# Nanobody variants against a RelE/ParE family toxin

The target was a type II toxin-antitoxin system RelE/ParE family toxin.

Target sequence: MVKNKQIQVILSEEADEQIMKLNEIVGEEIKRGIKKSENQILLKSSKRAIDILKSNPFAGTHVKKSLMPEKYIKNYDASNLWKFDLSNFWRMIYTVKGNDIEIISFILDIVDHNTYNKIFGYRKK

Starting nanobody, numbered sequentially along the chain: QVQLQESGGGLVQPGSSLRLSCAASGFDFVNYWMHWVRQAPGKGPEWVSSISKNGKHTNYATSVKGRFSISRDNPSKTLYLQMNSLRPEDSAVYYCARSLFYVGPFNLEGLDYRGQGTQVTVSS

Backbone model:
Amino acid sequence: MVKNKQIQVILSEEADEQIMKLNEIVGEEIKRGIKKSENQILLKSSKRAIDILKSNPFAGTHVKKSLMPEKYIKNYDASNLWKFDLSNFWRMIYTVKGNDIEIISFILDIVDHNTYNKIFGYRKK
Amino acid sequence: QVQLQESGGGLVQPGSSLRLSCAASGFDFVNYWMHWVRQAPGKGPEWVSSISKNGKHTNYATSVKGRFSISRDNPSKTLYLQMNSLRPEDSAVYYCARSLFYVGPFNLEGLDYRGQGTQVTVSS
């Protein structure tokens, strides 16, 4: 008999700090009457991504194991890696951990396009 | 079942101190941001303070900065608010709340409230 697993989302300290800083920027924009910005879109996109991951840990794109940056293996002992596309080429990077009772989407990083390329893109010529 | 139970309120004179506690159960406390929000009679909720999962980041409303101090004890699953130099304007019901990530003072929609709150009354 297959047991249902609980799905959780947890943010790493680094991802928490990134969301905190983004919230502070958006808060200041709202205070000034700025109604649209790339930051506001990104925050909304990030919240939507987290909501999706609360019900489907595999909603992102799987990163091939051979392409996993050492940063995530070393710092988080990640055995798999997933990316979830956000607005304007930002990515939410996460790993999926599980046992018999639960599945956890552990959000590791939220990176812009340039940072993503730097971390993932040591492409040989 | 997620539970948050506030305590430590009371009736005090201006300039007094109080320490509020919030006892948490039914969830993995260490994985949540914790917050204090207050509501005075006839007013909407007002964000007071937030603390990150590991306690490294704290943030305060301008009206309480320098007078209030937020802290947490993850082993005992308890959140605290030390309130010094209390003023009549601080009179309110104080609630603790949780969230998966920091939501800021301009987006209280993401906070999860579960307790009845604790009344703080500051009067001469």
């Amino acid at each position: 008999m297959v047991k249902n697993k609980q799905i959780q989302v947890i943010l790493s300290e680094e991802a928490d700090e990134q969301i905190m800083k983004l919230n502070e920027i958006v808060g200041e924009e709202i205070k000034r009457g700025i109604k649209k910005s790339e930051n506001q879109i990104l925050l909304k996109s990030s919240k939507r991504a987290i909501d999706i991951l609360k019900s489907n840990p595999f909603a992102g794109t799987h990163v091939k194991k051979s392409l996993m940056p050492e940063k995530y293996i070393k710092n988080y002992d990640a055995s798999n890696l997933w990316k979830f596309d956000l607005s304007n080429f930002w990515r939410m990077i996460y790993t999926v951990k599980g046992n018999d009772i639960e599945i956890i989407s552990f959000i590791l990083d939220i990176v812009d396009h340039n940072t993503y390329n730097k971390i993932f893109g040591y492409r040989k010529k | 079942q997620v539970q948050l139970q506030e305590s430590g309120g009371g009736l005090v004179q201006p300039g007094s101190s109080l320490r509020l506690s919030c006892a948490a159960s039914g969830f993995d406390f260490v994985n949540y941001w914790m917050h204090w929000v207050r509501q005075a009679p006839g007013k909407g909720p007002e964000w007071v303070s937030s603390i990150s999962k590991n306690g490294k980041h704290t943030n305060y409303a301008t009206s309480v900065k320098g007078r209030f101090s937020i802290s947490r004890d993850n082993p005992s699953k308890t959140l605290y608010l030390q309130m010094n130099s209390l003023r009549p304007e601080d009179s309110a019901v104080y609630y603790c709340a949780r969230s998966l990530f920091y939501v800021g003072p301009f987006n209280l929609e993401g906070l999860d409230y579960r307790g009845q709150g604790t009344q703080v009354t500051v009067s001469s």

All structures were predicted, and every binding outcome was inferred from them rather than measured.

## V103->A

Following V103->A, predicted binding was reduced relative to the reference (the best design so far, here the starting nanobody). Binder V103, in CDR3, had only grazed target N23, yet the alanine design could not be placed reliably on the target. So marginal a contact did not readily explain the loss.

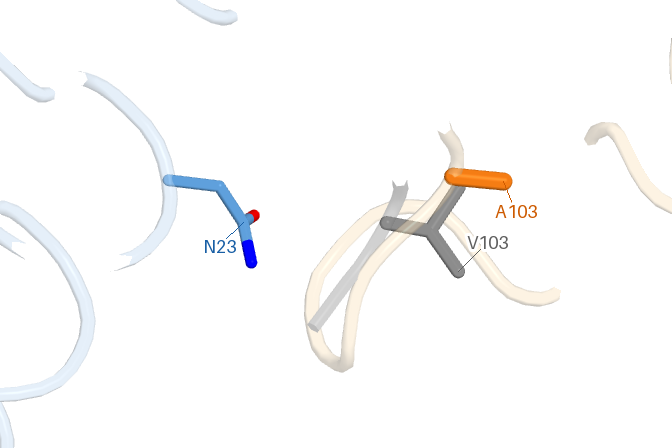
V103->A beside target N23, with the old side chain in gray, the new one in orange and target residues in blue. In every panel, a dashed line is a polar contact in that particular model; the text counts only contacts that most of the models share.

## Y102->R

The binder bearing Y102->R was predicted to underperform the reference by a wide margin. In CDR3, Y102 had rested against target M20 and N23 and formed a backbone hydrogen bond to N23. No dependable complex emerged with arginine, whose flexible, charged side chain was probably a poor substitute for a ring lying against methionine.

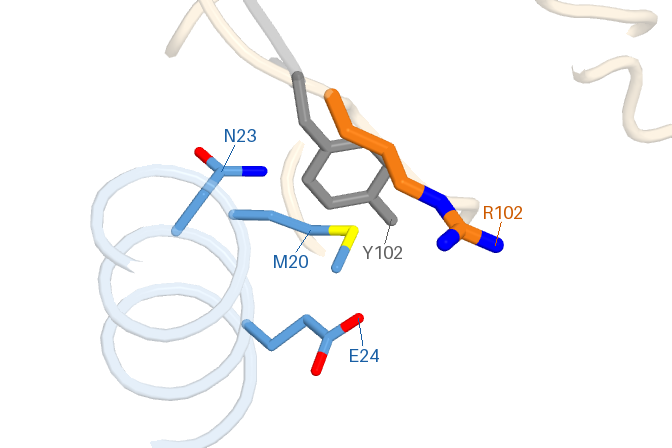
Y102->R with target M20, N23 and E24.

## H57->R

In comparison to the reference, the binder carrying H57->R showed essentially no change in predicted affinity. This CDR2 position exchanged a hydrogen bond to target E17 for a salt bridge and stayed against target M20. Elsewhere, binder L100 gained packing with target V9, but binder K53 lost its hydrogen bond to target L11, and binder K56 its salt bridge with target E13. These effects may have canceled, and H57 was retained.

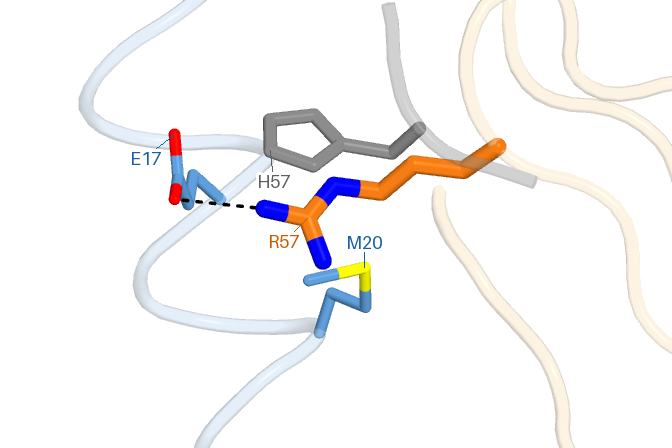
H57->R with target E17 and M20.

## K53->Y

Following K53->Y, modeled binding was sharply reduced. K53, in CDR2, had formed a salt bridge with target D16 and a hydrogen bond to the backbone of target L11. The tyrosine design had no well-defined binding mode, plausibly because a bulky, neutral ring could not replace the charged amine in both interactions.

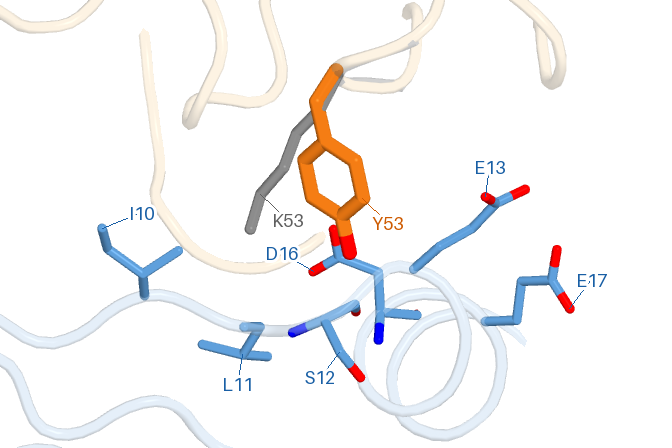
K53->Y, overlaid on the earlier design's pose, with target residues including L11, E13 and D16.

## V103->L

The binder bearing V103->L performed like the reference in the predictions. Leucine brushed target K47 as well as N23 without settling against either, while binder F106 lost contact with target K31. The longer aliphatic side chain appeared tolerable but offered no advantage, so valine stayed.

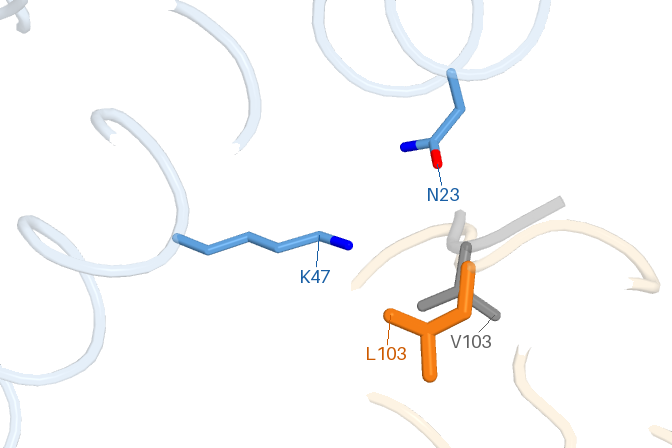
V103->L with target N23 and K47.

## F101->G

Compared with the reference, the binder carrying F101->G showed a loss of predicted affinity. The CDR3 phenylalanine had nestled among I19, K47 and I50 on the target's helices, and without it the binder's placement was uncertain. Glycine presumably left this largely nonpolar patch uncovered and may also have loosened the loop.

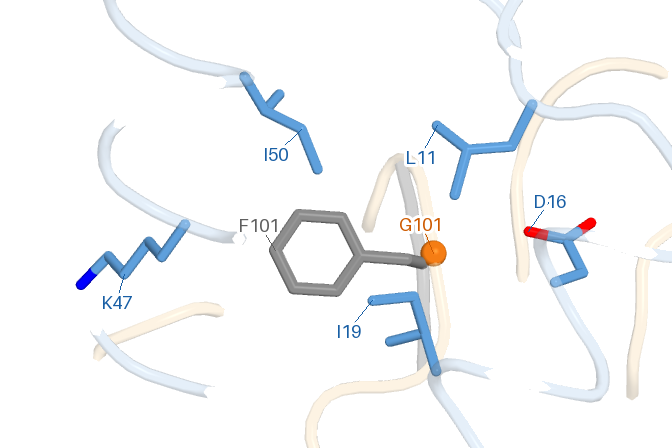
F101->G, overlaid on the earlier design's pose, with target residues including I19, K47 and I50.

## W33->Y

Following W33->Y, computed binding was reduced. W33, in CDR1, had lain against target D16 and M20, whereas the tyrosine design gave no convincing complex. Aromatic character alone seemed insufficient, perhaps because the smaller ring could not span both residues as the indole had.

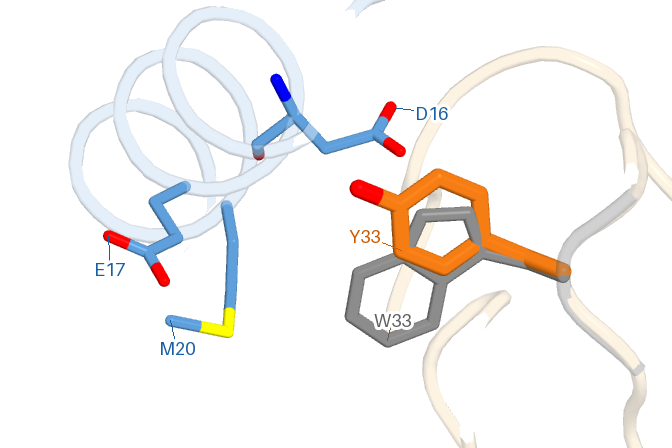
W33->Y, overlaid on the earlier design's pose, with target D16, E17 and M20.

## N31->S

The binder bearing N31->S was predicted to underperform the reference. N31, in CDR1, had leaned on I10 in a target strand, and the serine design could not be positioned with confidence. Although also polar, serine is shorter and may have failed to reach that residue.

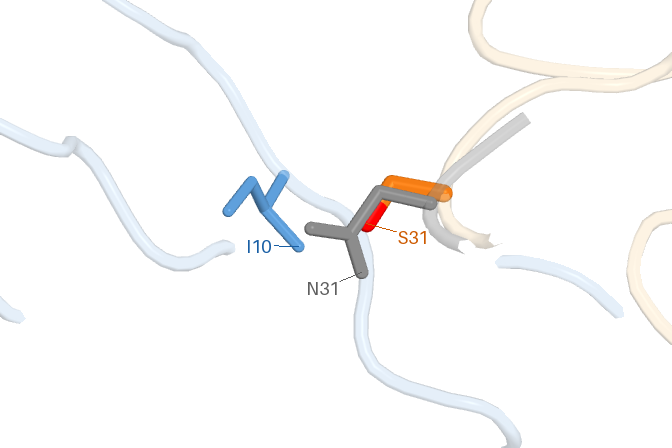
N31->S with target I10.

## L100->N

Relative to the reference, the binder carrying L100->N showed a loss of modeled affinity. L100, in CDR3, had made only glancing contacts with target V9, L11, D16 and K54. Asparagine left the binding mode unresolved, suggesting that a polar amide suited this partly hydrophobic surface less well than leucine.

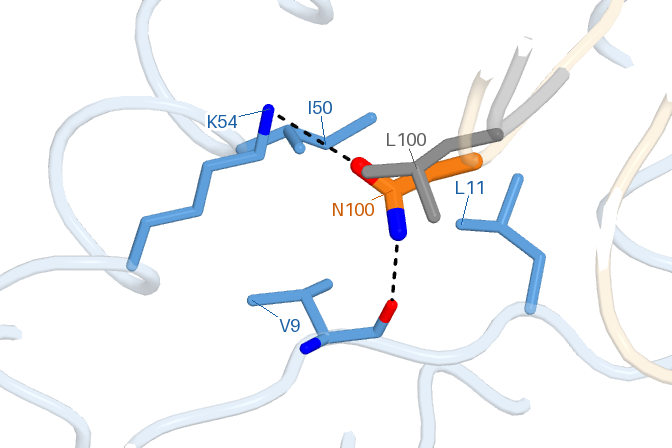
L100->N with target V9, L11, I50 and K54.

## F106->Y

Following F106->Y, predicted binding was enhanced. The CDR3 ring remained over target G27, where the absence of a side chain lets a flat group approach the helix, and its other contact moved from target K31 to I30. No hydrogen bond to the target appeared for the added hydroxyl, so better nonpolar packing was a possible explanation. This design became the reference.

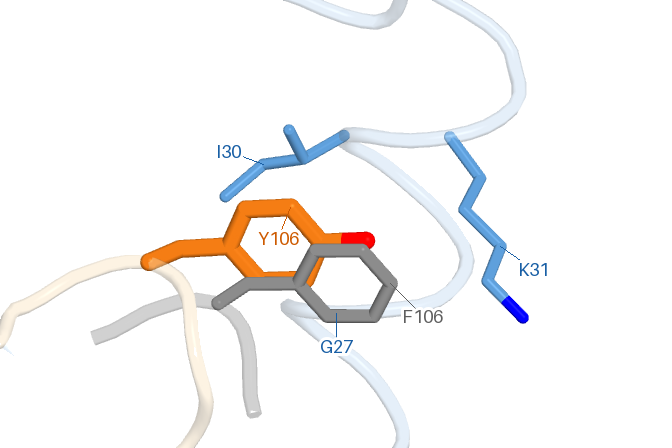
F106->Y with target G27, I30 and K31.

## L100->W

The binder bearing L100->W fell far short of the new reference in predicted binding. In that reference, L100 sat against target V9 and K54, but tryptophan yielded no reliable arrangement of the two proteins. The indole was probably too large, which, together with the asparagine result, pointed to a need for a moderately sized nonpolar residue.

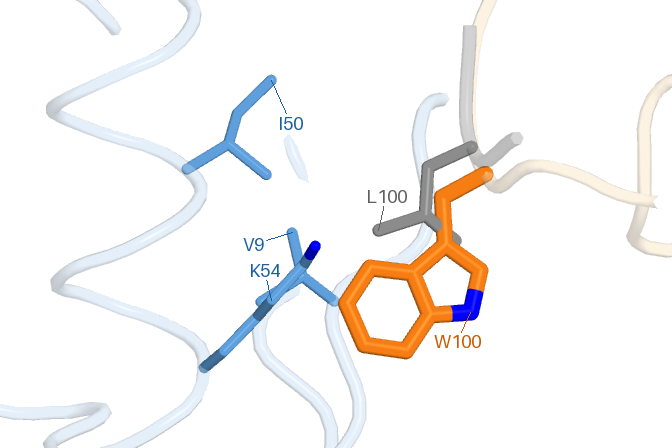
L100->W with target V9, I50 and K54.

## V103->Y

In comparison to the reference, the binder carrying V103->Y showed a loss of computed affinity. Tyrosine packed against target K47 in place of valine's faint contact with target N23. The contacts did not account for the decline, but the design showed that added packing need not improve a prediction.

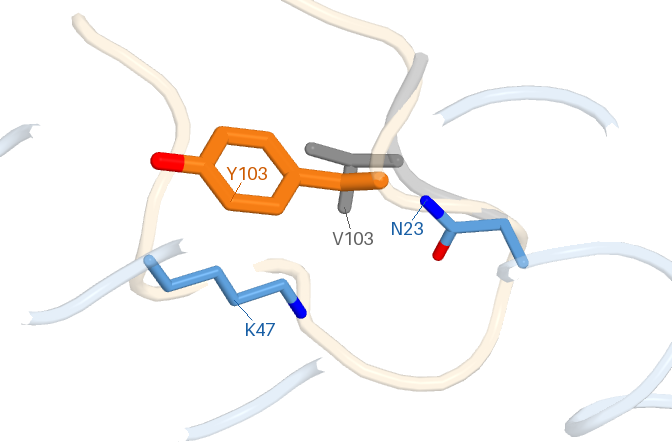
V103->Y with target N23 and K47.

## K53->T

Following K53->T, predicted binding was greatly reduced. Lysine had again linked target D16 and the L11 backbone, and the threonine design lacked a credible bound orientation. With both a small and a large neutral replacement faring badly, lysine's charge and reach were the likely requirements.

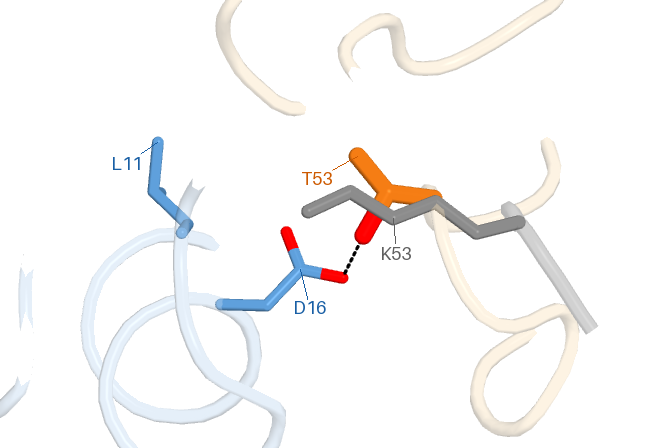
K53->T with target L11 and D16.

## G110->D

The binder bearing G110->D was predicted to outperform the reference. G110, in CDR3, had made no consistent contact with the target, whereas aspartate formed a salt bridge with target K47. The gain probably came from adding a complementary charge without sacrificing an existing contact. The change was carried forward alongside F106->Y.

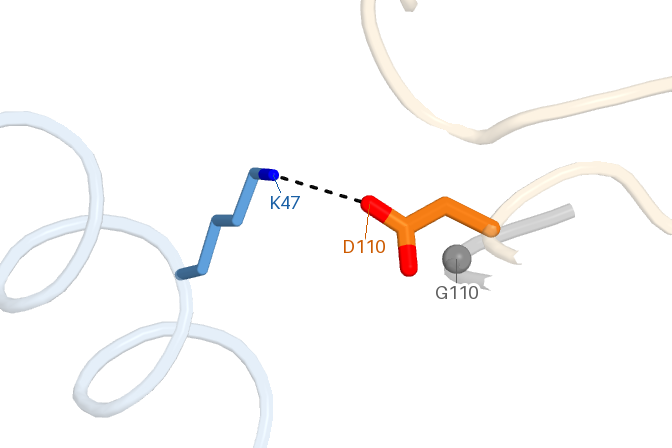
G110->D with target K47.

## F101->I

Compared with the reference, the binder carrying F101->I showed a large gain in predicted affinity. Isoleucine kept the contacts with target I19 and K47 and engaged target L11 instead of I50. Elsewhere, binder H57 and N107 gained hydrogen bonds to target E17 and N23, respectively, and binder D110 packed against K47, although binder Y102 lost its backbone hydrogen bond to N23. The compact, branched side chain may have fitted the hydrophobic patch better and let the surrounding loops settle. This design became the reference.

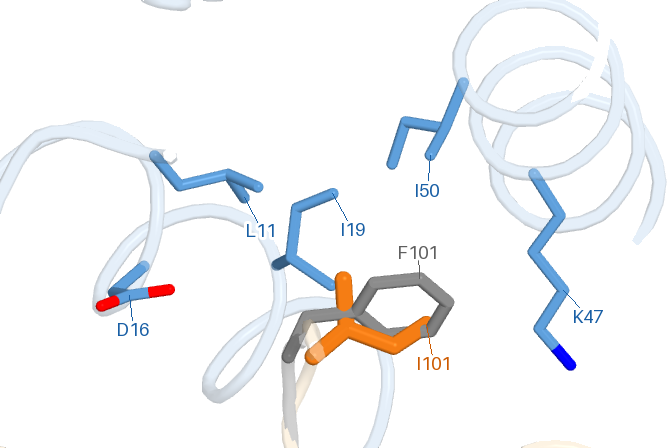
F101->I with target L11, D16, I19, K47 and I50.

## W33->T

Following W33->T, modeled binding was severely reduced. In the reference, W33 covered target D16 and M20 and also hydrogen-bonded to D16, which threonine scarcely reached. Binder K53 and N107 lost their hydrogen bonds to target L11 and N23, and binder K56 lost its salt bridge with target E13.

New packing of binder S52 on target M20 and binder I101 on target I50 did not compensate, nor did the restored backbone bond from binder Y102. The indole therefore seemed to support the polar contacts around it as well as making its own.

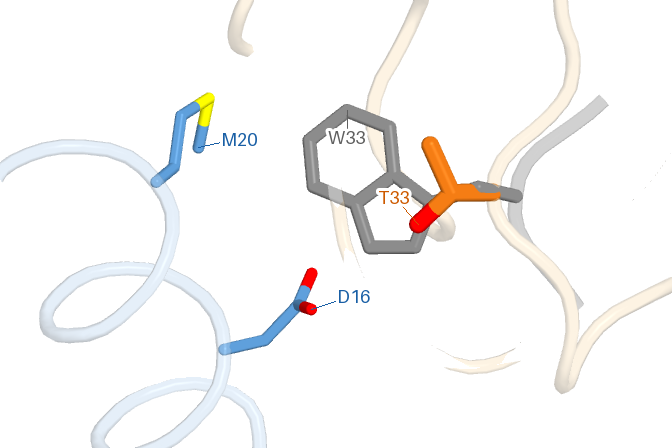
W33->T with target D16 and M20.

## I101->L

The binder bearing I101->L underperformed the reference in the predictions. Leucine still met target L11 and I19 but contacted I50 instead of K47. Binder D110 also lost its packing against K47, and binder K53 its hydrogen bond to the L11 backbone. Because the two side chains are isomers, the position of the branch probably made the difference, and I101 was retained.

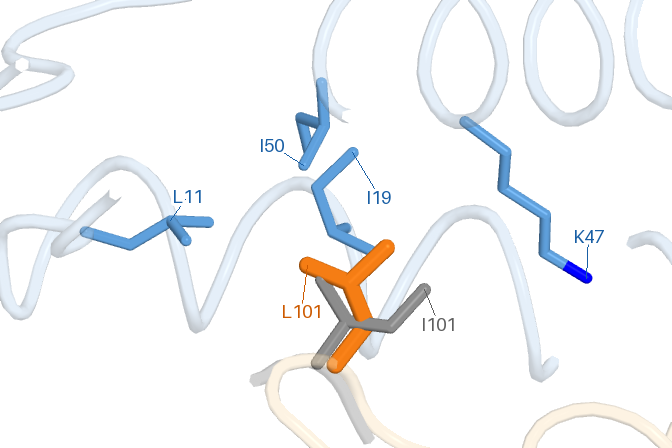
I101->L with target L11, I19, K47 and I50.

## F101->I/F106->Y/G110->D

The best design overall carried F101->I/F106->Y/G110->D, all in CDR3. It had a confidently modeled interface and was predicted to bind far better than the starting nanobody.

Final sequence: QVQLQESGGGLVQPGSSLRLSCAASGFDFVNYWMHWVRQAPGKGPEWVSSISKNGKHTNYATSVKGRFSISRDNPSKTLYLQMNSLRPEDSAVYYCARSLIYVGPYNLEDLDYRGQGTQVTVSS

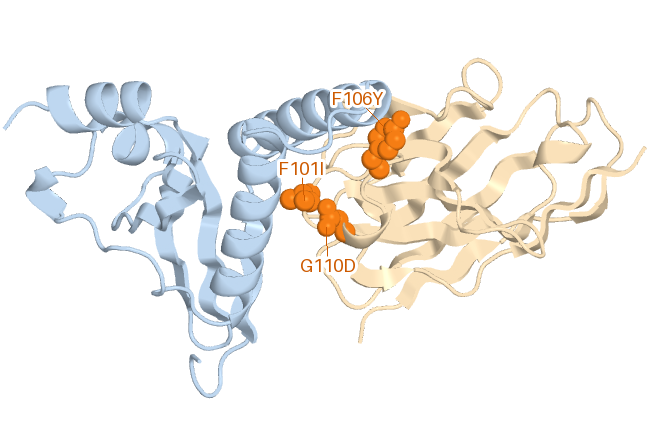
The whole final complex, with the target in pale blue, the binder in pale orange and the side chains that differ from the start as orange spheres.

## What the predictions favored

In CDR1 and CDR2, the predictions favored a broad indole at binder position 33, over target D16 and M20, and a long, positive lysine at 53, joining target D16 and the L11 backbone. Binder N31 was preferred to serine against target I10. Binder N54, K56 and H57 supplied polar partners for the target's acidic E13 and E17. Of these three positions, only 57 was varied, and it tolerated arginine.

In CDR3, the preferred residues were leucine at 100 against target V9, isoleucine at 101 against target L11, I19 and K47, tyrosine at 102 against target M20 and N23, tyrosine at 106 over target G27 and I30, and aspartate at 110 opposite target K47. Position 103 accepted valine or leucine, but fared worse with alanine or tyrosine.

The changes most strongly disfavored in the binder were neutral replacements for K53, threonine at 33, tryptophan at 100 and arginine at 102. Tyrosine at 33, asparagine at 100, and glycine or leucine at 101 also lowered predicted binding. Overall, the predictions favored complementary charges at target D16 and K47, with nonpolar side chains matched to the neighboring surface in shape as well as size.